The target is a DUF6950 domain-containing protein from Caulobacter, possibly a single domain of it: MIHPLDLRVQVAEATRAAFEGHAFAWGHYDCVRLAAFAALGMGYAPRLLRGGFYRTALGARRAIRRTGFASLEAAIDDLGLPRLGWAYALPSDIVALPSGEDWPALGVVMDQNHVLAFSNVDGLCRIARPAPSDIKILWSAPPCLKQP

The starting binder is a nanobody, numbered sequentially along its chain: QVQLVESGGGLVQTGGSLRLSCAASGRTSSIHAMGWFRQAPGKEREFVSSIFVKLNVTFYANSVKGRFTISRDNAKNTVYLQMNSLKAEDTAVYYCAADVGFSLNVEDPDSYDYWGQGTQVTVSS

Predicted structure:
């Protein structure tokens, strides 16, 4: 059995390797898939991915509604991840960040001060140091104890 | 562009074992997941197993859990399906598939961009 923190670090590093430097693309390299990738690595099975393919912002919203969730936040909550304060952030936790839209952007915690997220400036997935006030929600993602 | 070639199919008795291989070539660094599907005559293609190659996380259909094991060899860009305790209902053409589009919905065939030609597995009593 791998130690919980070691798993968190392994998943965070794999998530960074898979996404860092990629340009944002709806239905491919997007913030939903960034968060879902980390959640899958920690042993969770995100139901929000069952909404089908999409290639636009509107399509992404429709896909989430097809899964039965009223919001992206509700879809992440469905994983059973407790919401904690930013001070408790650990690798592979999921965060909600400001997006300029009515739905948040999502990021994945790399360490206490850094998250991996798609940049508002150039659309590339990058390591950023968010201000504490920019963290709208932190979802704690410990190793999933449920049998897959 | 990715090409997938399956091998290892054949005829085997009930209770026997087979190991399928799927060798990937081309732009293999773009592959995020590889999976196995199967199709019996007159039936729809069904999910068997998948692996997220970068996370090493595996998934199995309930009908094969405990009997089949998916694994990979990164050095050879090859994914294996070890099939044990085979039953007559496992008879099918087995297809390898690769997801480069980051769909992450592993059980849906539409999530996979590239497919192999298939290899026949026949389980006789």
């Amino acid at each position: 059995m791998i130690h919980p923190l070691d798993l968190r670090v392994q998943v965070a590093e794999a998530t960074r390797a898979a996404f860092e430097g990629h340009a944002f693309a709806w239905g491919h390299y997007d913030c939903v898939r960034l968060a879902a990738f980390a959640a899958l690595g920690m042993g969770y099975a995100p139901r929000l991915l069952r909404g089908g393919f999409y290639r636009t912002a509107l399509g992404a919203r429709r896909a989430i509604r097809r899964t039965g969730f009223a919001s992206l936040e509700a879809a992440i909550d469905d994983l059973g991840l407790p919401r904690l304060g930013w001070a408790y952030a650990l690798p592979s936790d999921i965060v909600a960040l400001p997006s300029g839209e009515d739905w948040p952007a999502l990021g994945v915690v790399m360490d206490q001060n850094h998250v991996l997220a798609f940049s508002n400036v150039d659309g590339l997935c990058r390591i950023a140091r968010p201000a504490p006030s920019d963290i709208k929600i932190l979802w704690s993602a410990p190793p999933c104890l449920k049998q897959p | 562009q990715v090409q997938l070639v399956e091998s290892g199919g054949g005829l085997v008795q009930t209770g026997g074992s087979l190991r399928l291989s799927c060798a990937a070539s081309g732009r293999t660094s773009s592959i995020h997941a590889m999976g196995w599907f199967r199709q019996a005559p007159g039936k729809e293609r069904e999910f068997v197993s998948s692996i997220f190659v970068k996370l090493n996380v595996t998934f199995y259909a309930n009908s094969v859990k405990g009997r089949f094991t998916i694994s990979r060899d990164n050095a050879k860009n090859t994914v294996y399906l070890q099939m044990n305790s085979l039953k007559a209902e496992d008879t099918a053409v087995y297809y390898c598939a690769a997801d480069v589009g980051f769909s992450l919905n592993v059980e849906d065939p539409d999530s996979y961009d590239y497919w192999g030609q298939g290899t026949q597995v026949t389980v006789s009593s």

The site on the target combines helical residues, including A18, F19, R33, F37, L40, G41, L49 and R50, with loop residues such as H28, Y29, G43, Y44 and F53. All structures and binding changes here are computed predictions, not experimental observations. Each mutant is compared with the reference, the best design up to that point.

The binder's F102, in CDR3, lies against target A18, F19, H28, Y29 and F37, and its backbone hydrogen-bonds to R33. Should I prioritize F102A?

Result: Yes. Predicted binding rises, and this becomes the reference. Alanine touches only Y29, but binder H32 now reaches target A18, and binder N105 hydrogen-bonds to target R33 and the L49 backbone. Removing the ring may let neighbouring residues settle closer.

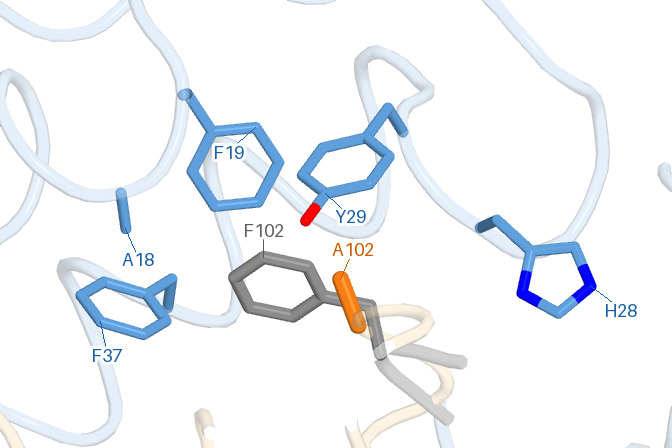
F102A beside target A18, F19, H28, Y29 and F37, with the old side chain gray, the new one orange and the target blue. Only one of the repeated predictions is pictured each time, with dashes for its possible hydrogen bonds; the discussion ignores those that don't recur across predictions.

In CDR2, L55 rests on target F37, L40 and G41. Could you tell me how binding shifts, if at all, with L55E?

Result: It shifts sharply downward in the model, which cannot place the binder reliably. A charged carboxylate is probably costly to bury on this nonpolar patch.

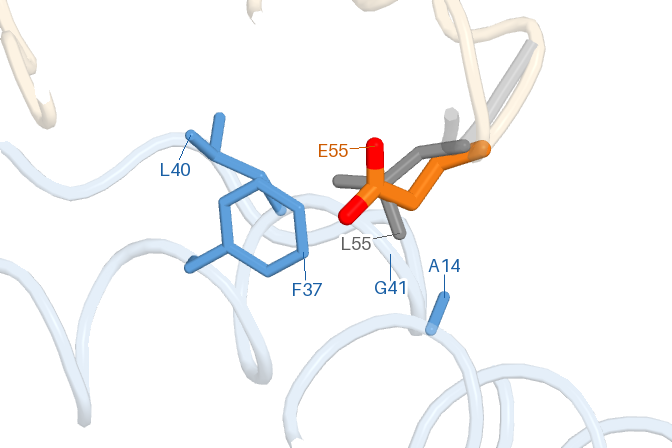
L55E laid onto the reference pose, near target F37, L40 and G41.

Consider L55W/S111I, which changes the same leucine and a CDR3 serine touching target F53. Does it raise, lower or preserve binding?

Result: It greatly lowers predicted binding, leaving no dependable pose. Tryptophan may be too large for the leucine's place, though isoleucine could share the blame.

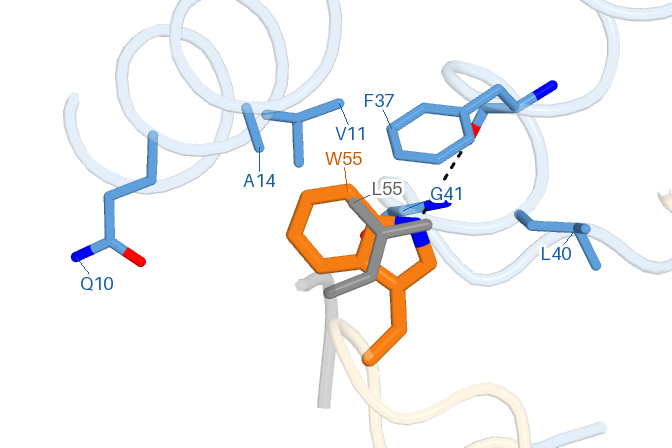
L55W with target V11, A14, F37, L40 and G41.

In CDR3, V100 only grazes target Y29, while D110 lies against target F53. Does V100T/D110V affect binding?

Result: It seems to: predicted binding improves, and both mutations join the reference. T100 makes a backbone hydrogen bond with Y29, and V110 keeps the F53 contact. Valine plausibly suits an aromatic face better than aspartate does, but neither mutation is tested alone.

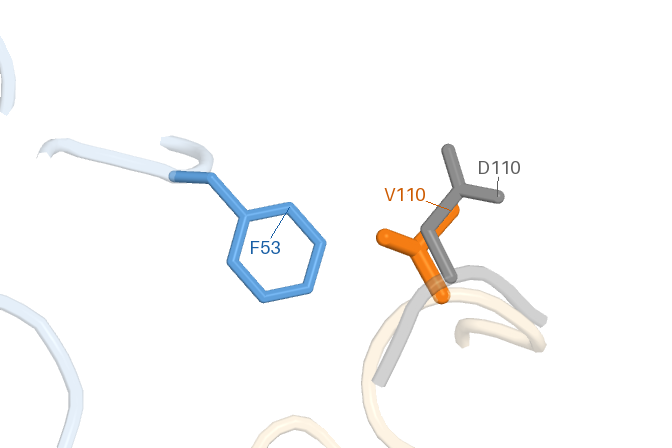
D110V next to target F53.

CDR2's V57 makes only slight contact with target L40 and G41. Is V57R worth prioritizing?

Result: Yes. Predicted binding rises greatly, and the reference takes on R57. Arginine hydrogen-bonds to the backbone of target L40, G43 and Y44 and lies against G43. Binder F59 gains contact with L40, while binder S103 loses a hydrogen bond to target H28. Arginine's reach and multiple donors probably suit the carbonyls exposed where the helix ends.

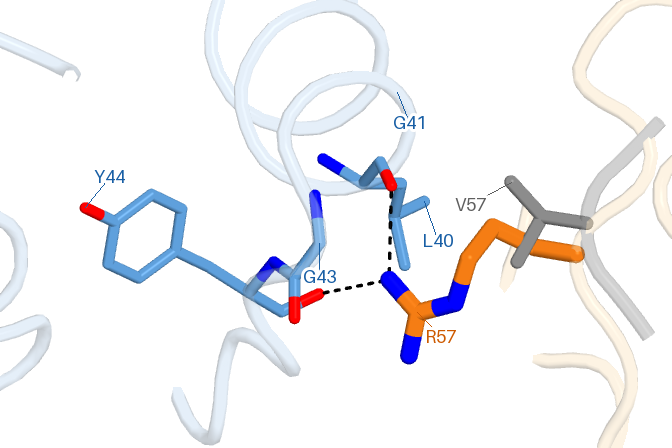
V57R with target L40, G41, G43 and Y44.

G101, in CDR3, hydrogen-bonds through its backbone to target H28. How does binding shift with G101Y?

Result: It shifts downward in the prediction, so the reference stands. Tyrosine keeps that bond and adds contact with target H28 and Y29. These contacts do not explain the loss, though a large ring may strain the loop.

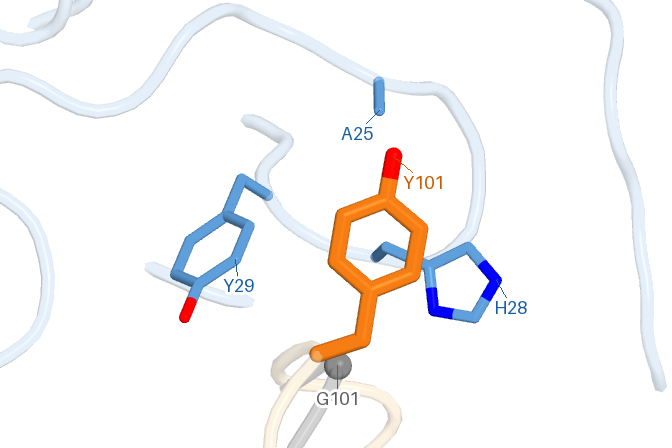
G101Y near target H28 and Y29.

Consider L55R/R57Q, replacing the leucine on target F37, L40 and G41 and the arginine bonded to the target backbone. Does it raise, lower or preserve binding?

Result: It lowers predicted binding steeply, and no reliable pose emerges. A charge on the nonpolar patch and a shorter side chain at 57 could each do harm, and their effects cannot be separated.

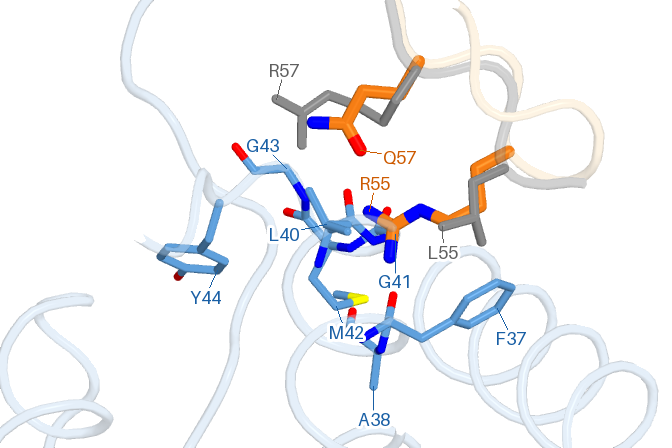
L55R/R57Q laid onto the reference pose, near target F37, L40, G41, G43 and Y44.

CDR3's E107 forms a salt bridge with target R50. Can you tell me whether E107S affects binding?

Result: It seems to: modelled binding weakens. Serine finds no lasting partner on the target. Binder N105 and S111 gain contact with target F53, but this apparently does not repay the lost charge pair.

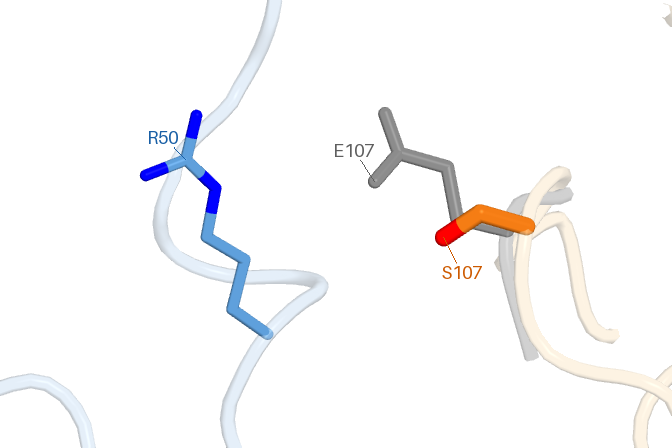
E107S with target R50.

L104, in CDR3, nestles against target R33, F37 and L49. Should I prioritize L104I?

Result: No. Predicted binding falls heavily, and the binder's placement becomes uncertain. Isoleucine is just as hydrophobic but branches nearer the backbone, which suggests that shape matters here.

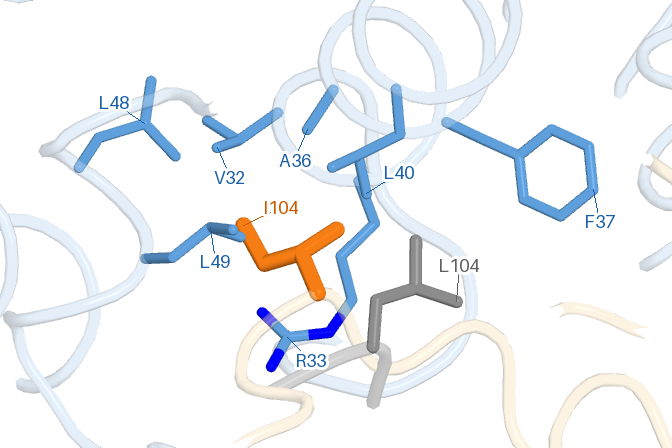
L104I among target R33, A36, F37, L40 and L49.

CDR2's K54 just brushes target A14, A18 and F37. Which way, if any, does binding shift with K54Y?

Result: Downward, by the prediction. Tyrosine settles against target A17, A18 and F37, and binder L104 and N105 gain contacts. However, binder R57 loses its bond to target G43, and binder F59 leaves target L40. The ring may win its place by displacing the rest of CDR2.

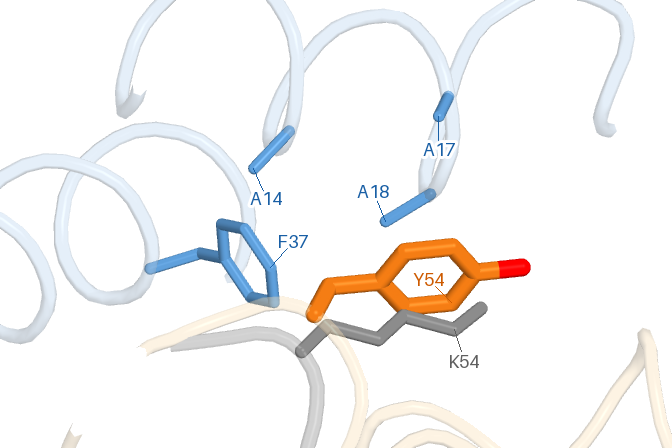
K54Y with target A14, A17, A18 and F37.

Consider G101T, at the glycine whose backbone bonds to target H28. Does it raise, lower or preserve binding?

Result: It raises predicted binding and becomes the reference. Threonine keeps the backbone bond, lies against H28 and adds a side-chain hydrogen bond to it. A compact polar group seems to suit this spot better than tyrosine's bulk.

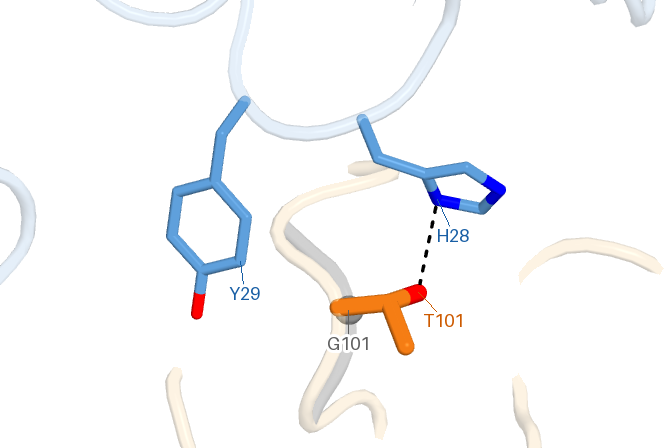
G101T beside target H28 and Y29.

The binder's A102 now touches target F19 and Y29. Does A102F, restoring the original residue, affect binding?

Result: It seems to: predicted binding weakens greatly. The ring adds target F37, and binder L104 gains target A36 and L40. But binder H32 no longer packs against target A18 and Y29, and binder F59 loses L40. As with the first mutant, bulk at 102 appears to crowd out other contacts.

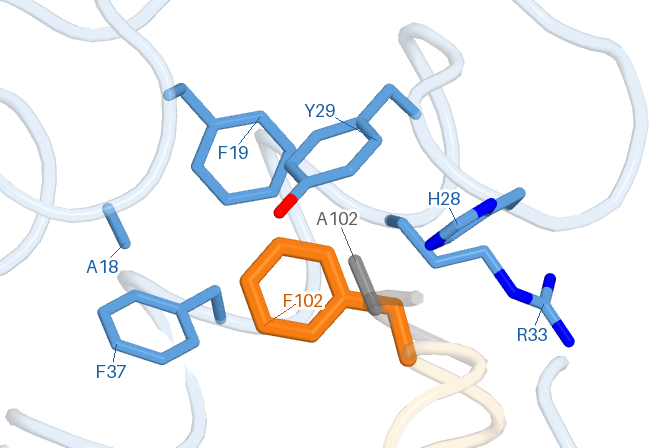
A102F with target A18, F19, Y29 and F37.

CDR3's S103 makes a backbone hydrogen bond with target R33. Does S103L deserve priority?

Result: No. Computed binding falls sharply. Leucine retains the bond and touches target H28, but binder N105 loses its bond to the target L49 backbone, and binder F59 loses target L40. The larger side chain probably pushes CDR3 out of position.

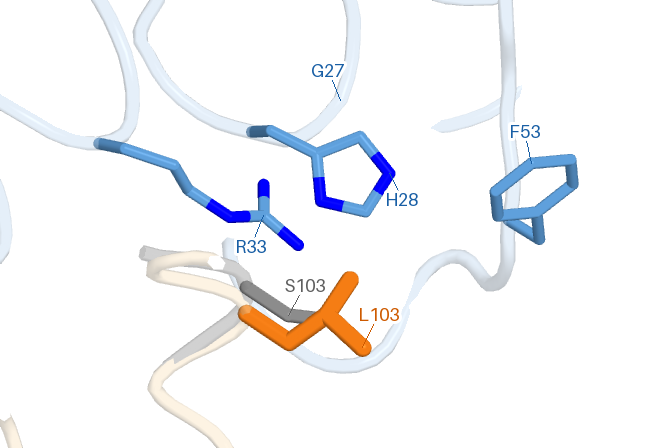
S103L near target H28, R33 and F53.

Back at A102, against target F19 and Y29, how does binding shift with A102S?

Result: It shifts far downward in the model. Serine keeps Y29 and hydrogen-bonds to the target H28 backbone, and binder S103 also bonds to H28, but the F19 contact disappears. Taken with phenylalanine, this suggests that 102 needs to be both small and nonpolar.

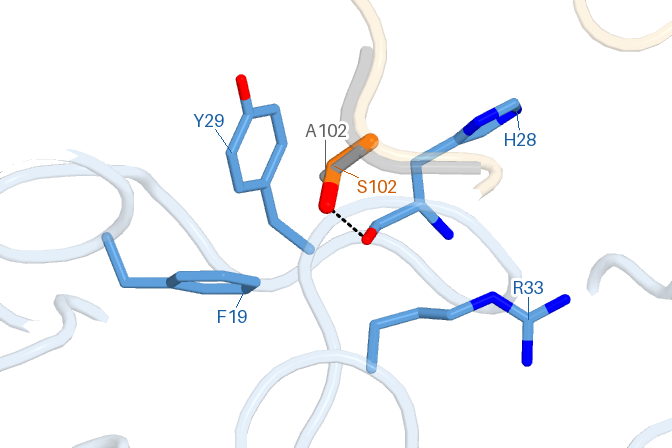
A102S with target F19, H28 and Y29.

Consider L55F/N105T, where L55 rests on target F37, L40 and G41, and CDR3's N105 bonds to the target L49 backbone. Does it raise, lower or preserve binding?

Result: It lowers predicted binding. F55 keeps leucine's partners and adds target V11 and A14, while T105 trades the L49 bond for one to target R33 and contact with F53. Binder F59 loses target L40, and binder L104 loses L49. Those losses may outweigh the gains, but neither mutation can be singled out.

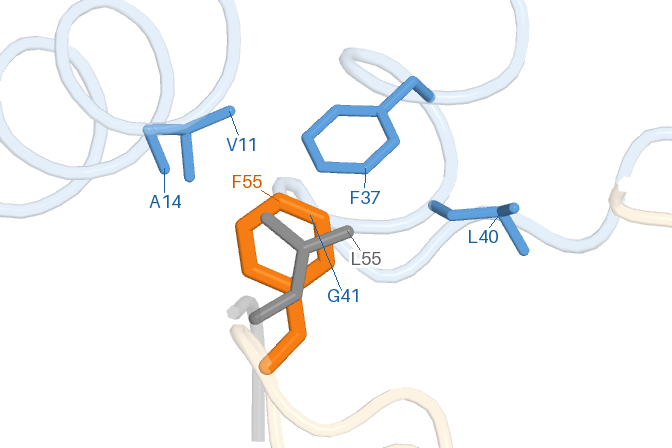
L55F with target V11, A14, F37, L40 and G41.

The best design overall carries V57R/V100T/G101T/F102A/D110V. It is predicted to bind far better than the start, with a confidently modelled interface: QVQLVESGGGLVQTGGSLRLSCAASGRTSSIHAMGWFRQAPGKEREFVSSIFVKLNRTFYANSVKGRFTISRDNAKNTVYLQMNSLKAEDTAVYYCAADTTASLNVEDPVSYDYWGQGTQVTVSS

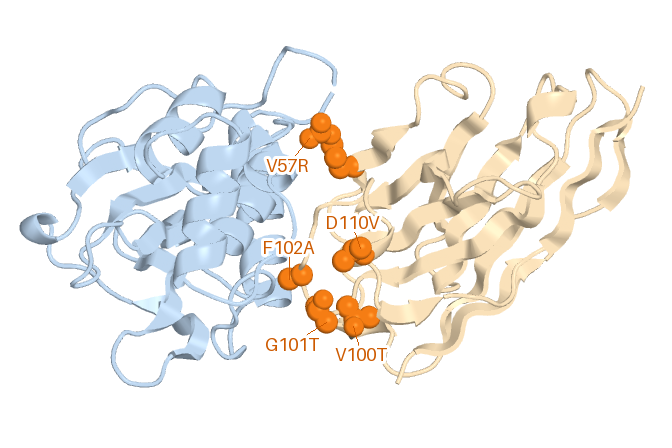
The final complex, with the target pale blue, the binder pale orange and side chains that differ from the start as orange spheres.

For this target, the predictions favor nonpolar cover over its F37, L40 and G41, supplied by binder F52, L55, F59 and L104. Keep leucine at 104, where even isoleucine fares badly, and at 55, where every mutant with a charged or aromatic replacement does worse, though only glutamate is tested alone. Arginine at 57 is favored for reaching the backbone of target L40, G43 and Y44.

Around target F19, H28, Y29 and R33, the predictions favor compact CDR3 residues: threonine at 101, alanine at 102 and serine at 103, leaving room for binder H32. T100 and V110, the latter on target F53, are supported as a pair. Retain N105 for the target L49 backbone, and glutamate at 107, whose salt bridge to target R50 appears useful although it is not among the final model's main contacts.

Avoid a polar group at 102, large side chains at 101 to 103, and tyrosine at 54. In these predictions, a side chain that gains contacts of its own often leaves the design worse off when established contacts elsewhere give way.